# Recognizing the aromatic and basic surface of a cyclic phosphodiesterase

A surface that mixes aromatic rings with charged side chains makes competing demands. A binder must cover the rings with nonpolar groups while giving nearby charges and exposed backbone polar partners or access to water. Such a site, formed by strands and loops, occurs on the RNA 2',3'-cyclic phosphodiesterase from Clostridiaceae.

Target sequence: MRIFITLKFDKSAREKLKTVQDIIKKNSERGRFKHIDNFHLTLKFLGEVEEETVELIYNDLLLELNEMKKFKLKIMGINAFGKEDIIRTIYLGVEGQKDMLYNLAAAVEKVAVKYGFKSERNYTPHVTIAQNVKLNKPFKILQEELCGFCIDNLIFDSVIIMKSEQIGNKRIYTPVKTIKLK

Starting sequence of the helical, 65-residue minibinder: MFTEEELEDILEDLIKFTKMAFGIPEDKQPTADEAIEALERFLYFNDLYTKENEKIFEELIKERL

All structures and changes in binding described here are computed, and none is measured. Mutations are always in the binder, and each mutant is compared with the parent sequence, the best design up to that point.

## Helix 1 and the target's loops

Assuming the binder acquires Ala21Val, the complex is predicted to be about as stable as before. Ala21, on helix 1, only grazes target residues 122 to 124. Valine makes a backbone hydrogen bond to the target's Thr124, while binder Glu12 loses its salt bridge to target Lys83. The extra bulk brings no evident net benefit.

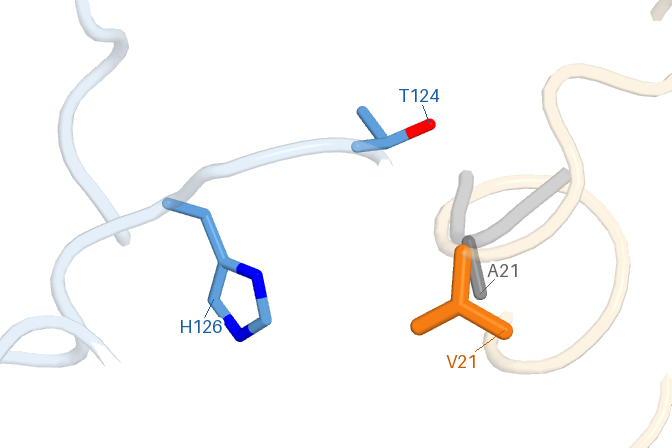
Ala21Val near target Thr124 and His126, with the old side chain gray, the new one orange and target residues blue. Only one of the repeated predictions is pictured each time, with dashes for its possible hydrogen bonds; some don't hold up in repeat predictions, and the text doesn't count them.

Within the binder, Glu12Met leaves the predicted affinity essentially unaltered. Methionine gives up this helix 1 position's salt bridge to target Lys83 and finds no steady contact. The bridge seems dispensable, perhaps because binder Asp9 also pairs with that lysine.

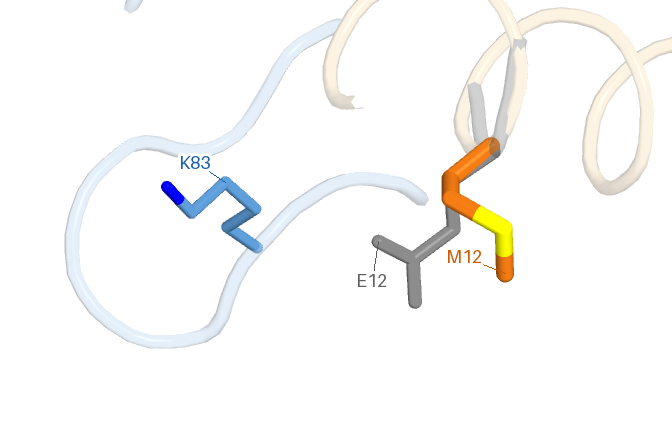
Glu12Met beside target Lys83.

Modelling Phe22Lys suggests poorer binding. Phe22, on helix 1, lies against target Arg121 and hydrogen-bonds through its backbone to target Asn122. The mutant has no reliable pose, but replacing a ring with a positive charge beside an arginine plausibly costs packing and adds repulsion.

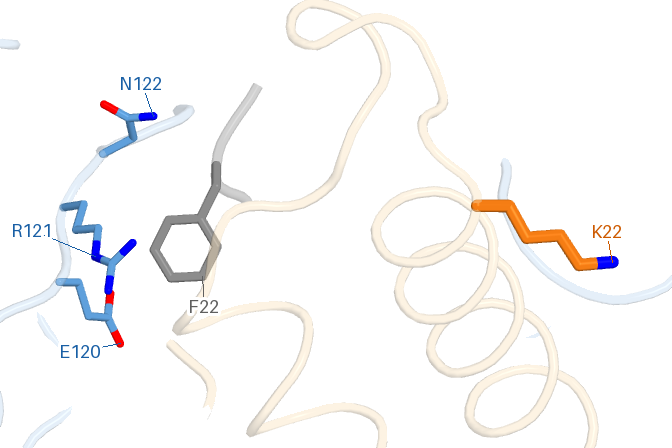
Phe22Lys laid onto the earlier pose, with target Glu120, Arg121 and Asn122.

For Glu12Gln + Met20Arg + Phe45Val, the prediction is weaker binding than the parent's. In the parent, Met20 on helix 1 rests on target Tyr91 and His126, and binder Phe45 on helix 2 makes a backbone hydrogen bond to target Gln131. Arginine could be awkward among those rings, but the mutant's placement is uncertain and the mutations cannot be judged separately.

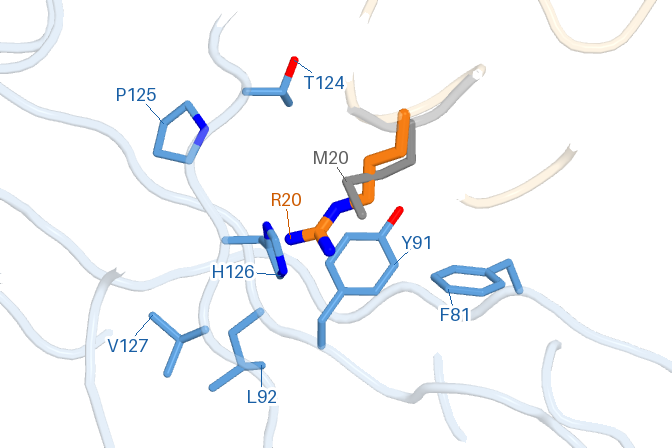
Met20Arg laid onto the earlier pose, near target Phe81, Tyr91, Thr124 and His126.

Met20Leu is expected to leave complex formation largely unaffected. Leucine keeps methionine's contacts with the target's Tyr91, His126 and Thr124, and also reaches its Phe81. A similarly sized nonpolar side chain apparently serves as well, and the starting sequence remains the parent.

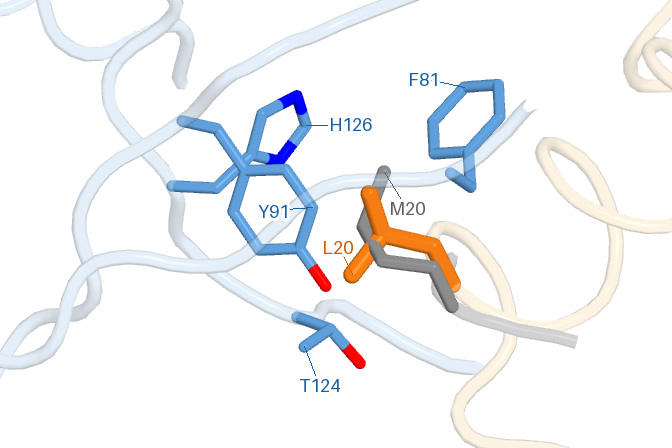
Met20Leu among target Phe81, Tyr91, Thr124 and His126.

## Helix 2 and the target's strands

With Tyr44Phe in the binder, the complex is predicted to be more stable. The helix 2 ring still covers target Arg2 and Phe45 and now also touches target Ser164. Binder Tyr49 gains packing on that arginine, and binder Glu40 a salt bridge to it. The tyrosine hydroxyl bonds to Ser164 in some earlier mutants without evident benefit, so a plain ring, cheaper to strip of water, may suit this spot. This mutant becomes the parent.

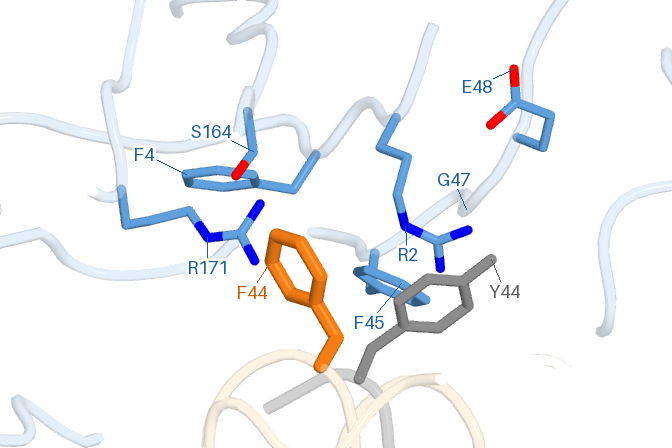
Tyr44Phe with target Arg2, Phe4, Phe45 and Ser164.

The Glu12Asp + Met20Trp + Phe45Leu change sharply decreases the predicted affinity. In the current parent, binder Phe45 sits against the target's Phe4 and Phe45, and Met20 against its Thr124 and His126. Tryptophan may crowd one site and leucine underfill the other, although no dependable pose emerges to test either idea.

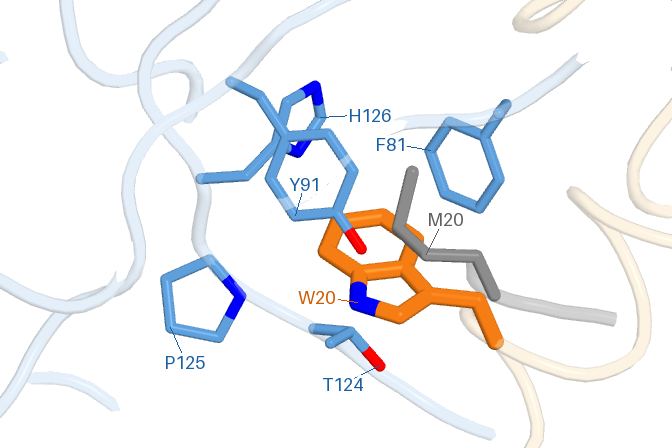
Met20Trp near target Phe81, Tyr91, Thr124 and His126.

Evaluating Asn46Phe suggests poorer binding. Asn46, on helix 2, hydrogen-bonds to target Gln131. Phenylalanine trades that bond for packing on target Phe81, Arg88 and Thr89, while binder residues 20 and 21 lose their backbone bonds to target Thr124. The ring seems to gain local contact at the expense of the fit along helix 1.

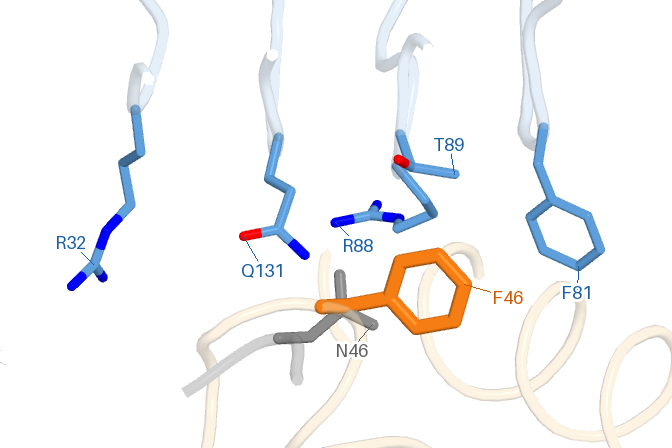
Asn46Phe among target Phe81, Arg88, Thr89 and Gln131.

Asn46Asp is predicted to weaken binding relative to the parent. Aspartate has nearly the shape of asparagine, yet the model cannot place this mutant with confidence. Both substitutions at position 46 remove a side-chain hydrogen-bond donor, which suggests that the neutral amide matters.

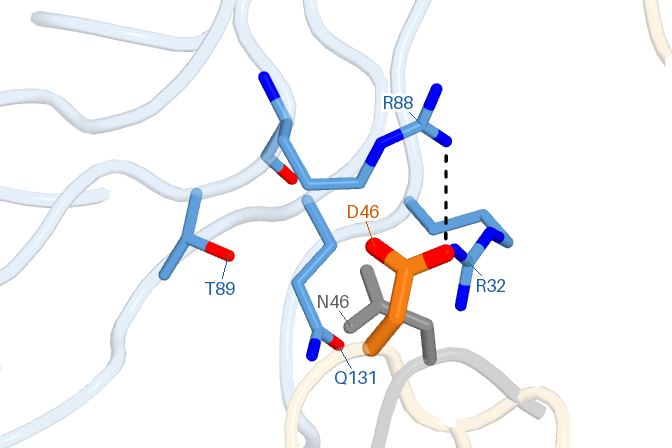
Asn46Asp with target Arg32, Arg88, Thr89 and Gln131.

## The charged rim and its neighbors

Asp13Leu + Lys16Gly + Glu37Lys is expected to disfavor complex formation. On helix 1, leucine still touches target Arg88 but cannot form aspartate's salt bridge. Glycine gives up lysine's packing on target Phe81 and its hydrogen bond to the backbone of target Gly82, and may also loosen the helix. Binder Lys37, on helix 2, finds no steady partner. The helix 1 losses offer a plausible explanation, though none is isolated.

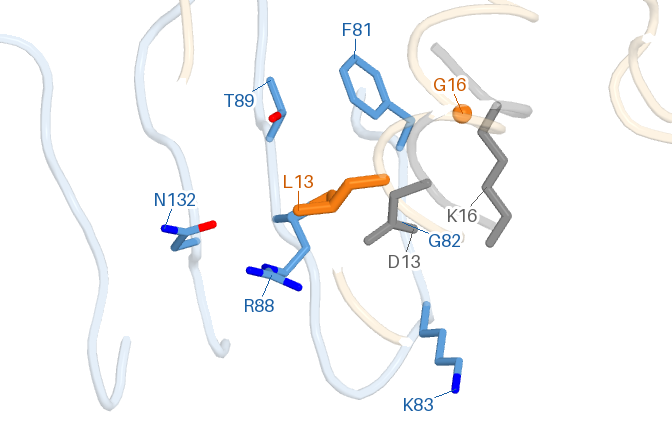
Asp13Leu and Lys16Gly near target Phe81, Gly82, Lys83 and Arg88.

Should the binder acquire Asp9Glu + Met20Ile + Phe45Val, the modelled complex becomes far less stable. Glutamate keeps the charge that pairs helix 1 with target Lys83, and isoleucine keeps position 20 nonpolar, but valine removes the ring that meets target Phe4 and Phe45. That loss is a reasonable suspect, unconfirmed without a credible pose.

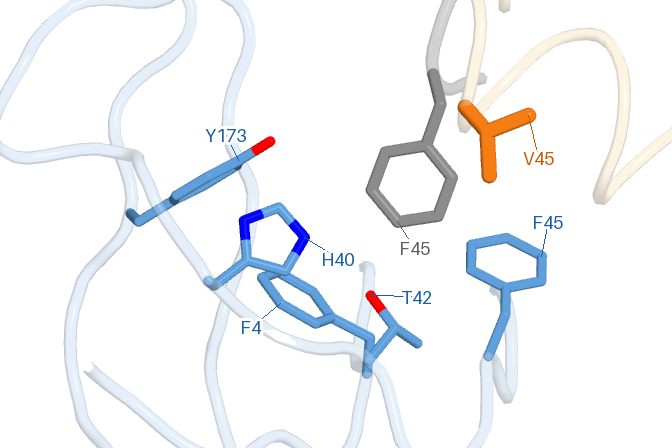
Binder Phe45Val with target Phe4, His40, Thr42 and Phe45.

Within the binder, Met20Ile + Arg41Asn + Asn46Asp greatly lowers the predicted affinity. Arg41, on helix 2, normally lies on target Phe45 and forms a salt bridge with target Glu120, a role for which asparagine is short and uncharged. Asn46Asp is already unfavorable alone. The binding geometry is unresolved, so the contribution of Ile20 is unknown.

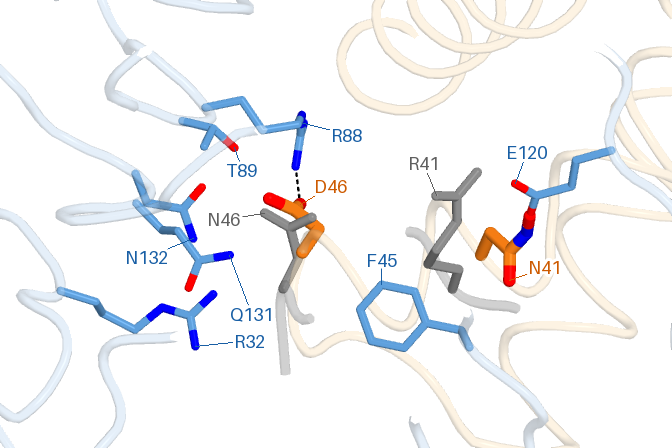
Arg41Asn and Asn46Asp with target Phe45, Arg88, Glu120 and Gln131.

## Around the loop from target Lys118 to Asn122

Modelling Glu37Ser suggests better binding. In the parent, Glu37 only brushes target Lys118, Ser119 and Glu120, and serine is similarly distant. The contacts do not explain the gain, although removing a negative charge near Glu120 might help. Ser37 is carried forward.

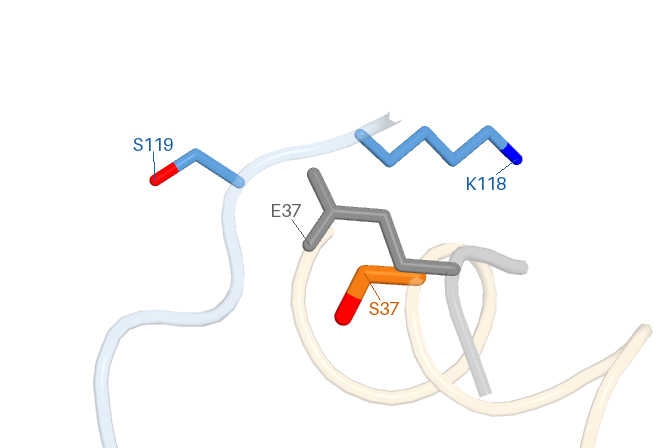
Glu37Ser near target Lys118 and Ser119.

For Met20Ile + Glu40Gly + Asp47Gly, the prediction is much stronger binding, and this mutant becomes the parent. The binder shifts on the target. Position 20 gives up its packing on target Tyr91, Thr124 and His126, and its backbone bond moves from Thr124 to Asn122. The glycines remove salt bridges from helix 2 to target Arg2 and from the following loop to target Arg32 and Arg171.

In the new pose, binder Asp9 and Asp13 each pair with both Lys83 and Arg88 of the target, and binder Phe45 nestles among target Phe81, Thr89, Tyr91 and His126. The glycines may allow this reseating, but credit belongs to the combination, especially as Met20Ile also occurs in two very unfavorable mutants.

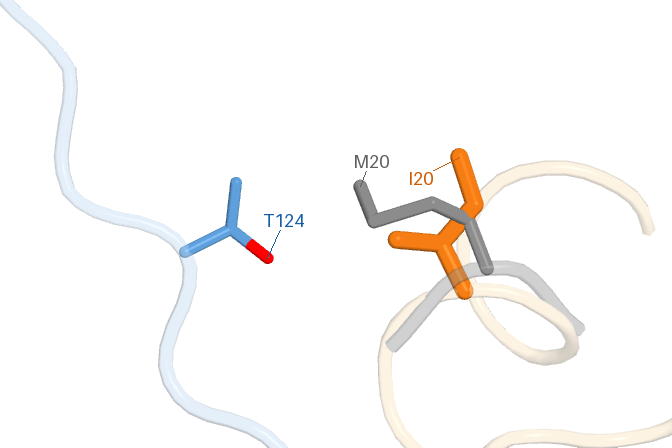
Met20Ile near target Thr124, with the old binder laid onto the new pose.

Asp13Val + Ser37Glu + Phe45Tyr is expected to disfavor complex formation strongly. Valine cannot keep the salt bridges of Asp13, glutamate reverses an earlier favorable mutation at a position now touching target Lys118, and tyrosine adds a hydroxyl to a closely packed ring. Any of these could contribute, and the mutant's pose remains in doubt.

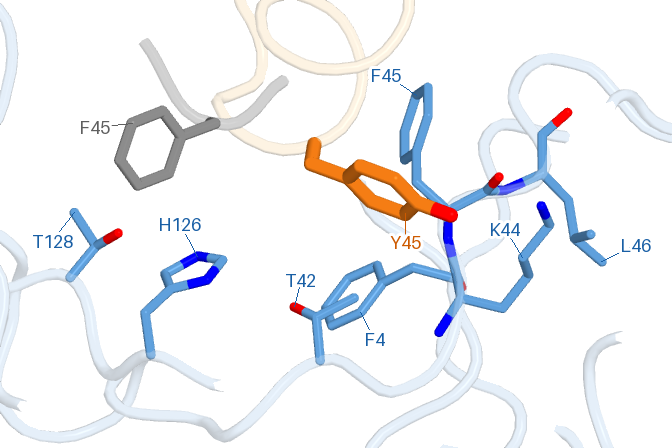
Binder Phe45Tyr laid onto the earlier pose, with target Phe4, Thr42, Phe45, His126 and Thr128.

Given Ile10Val + Phe22Leu + Leu48Phe, the complex is predicted to be far less stable. Binder positions 10, on helix 1, and 48, in the loop, hardly reach target Arg88 before or after. Leu22, however, loses phenylalanine's packing on target Glu120 and Arg121 and its backbone bond to Arg121, and binder Ala21 loses its hold on the same residues. Together with Phe22Lys, this points to a need for the ring, although the other mutations could disturb the binder's own fold.

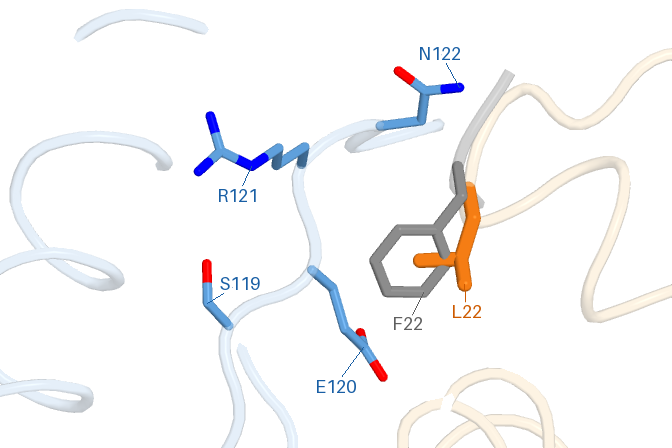
Phe22Leu beside target Ser119, Glu120, Arg121 and Asn122.

## What the site asks of a binder

The best design carries Met20Ile + Glu37Ser + Glu40Gly + Tyr44Phe + Asp47Gly. It has a confidently modelled interface and is predicted to bind far better than the starting design.

Final sequence: MFTEEELEDILEDLIKFTKIAFGIPEDKQPTADEAISALGRFLFFNGLYTKENEKIFEELIKERL

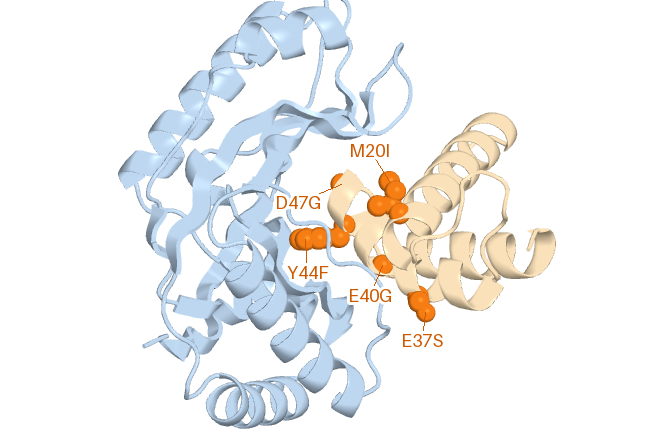
The final complex, with the target pale blue, the binder pale orange and side chains that differ from the start as orange spheres.

The predictions favor phenylalanines at the heart of the interface. Binder Phe22 lies along target Glu120 and Arg121, binder Phe44 covers target Phe4 and Phe45, and binder Phe45 meets target Phe81, Tyr91 and His126. The evidence for this last ring comes only from combined mutations.

Around the rings, the favored binder keeps the amide of Asn46, now bonded to target Thr89, acids at positions 9 and 13 facing target Lys83 and Arg88, and Arg41 facing target Glu120. It has a medium-sized nonpolar residue at 20, serine at 37 and, in combination with Ile20, glycines at 40 and 47.

The predictions argue against lysine at binder position 22, a hydroxyl on the ring at 44, glutamate at 37, and an acid or bulky ring at 46. Salt bridges are not all worth preserving: that of Glu12 appears optional, and those of Glu40 and Asp47 disappear in the step that brings the largest predicted gain.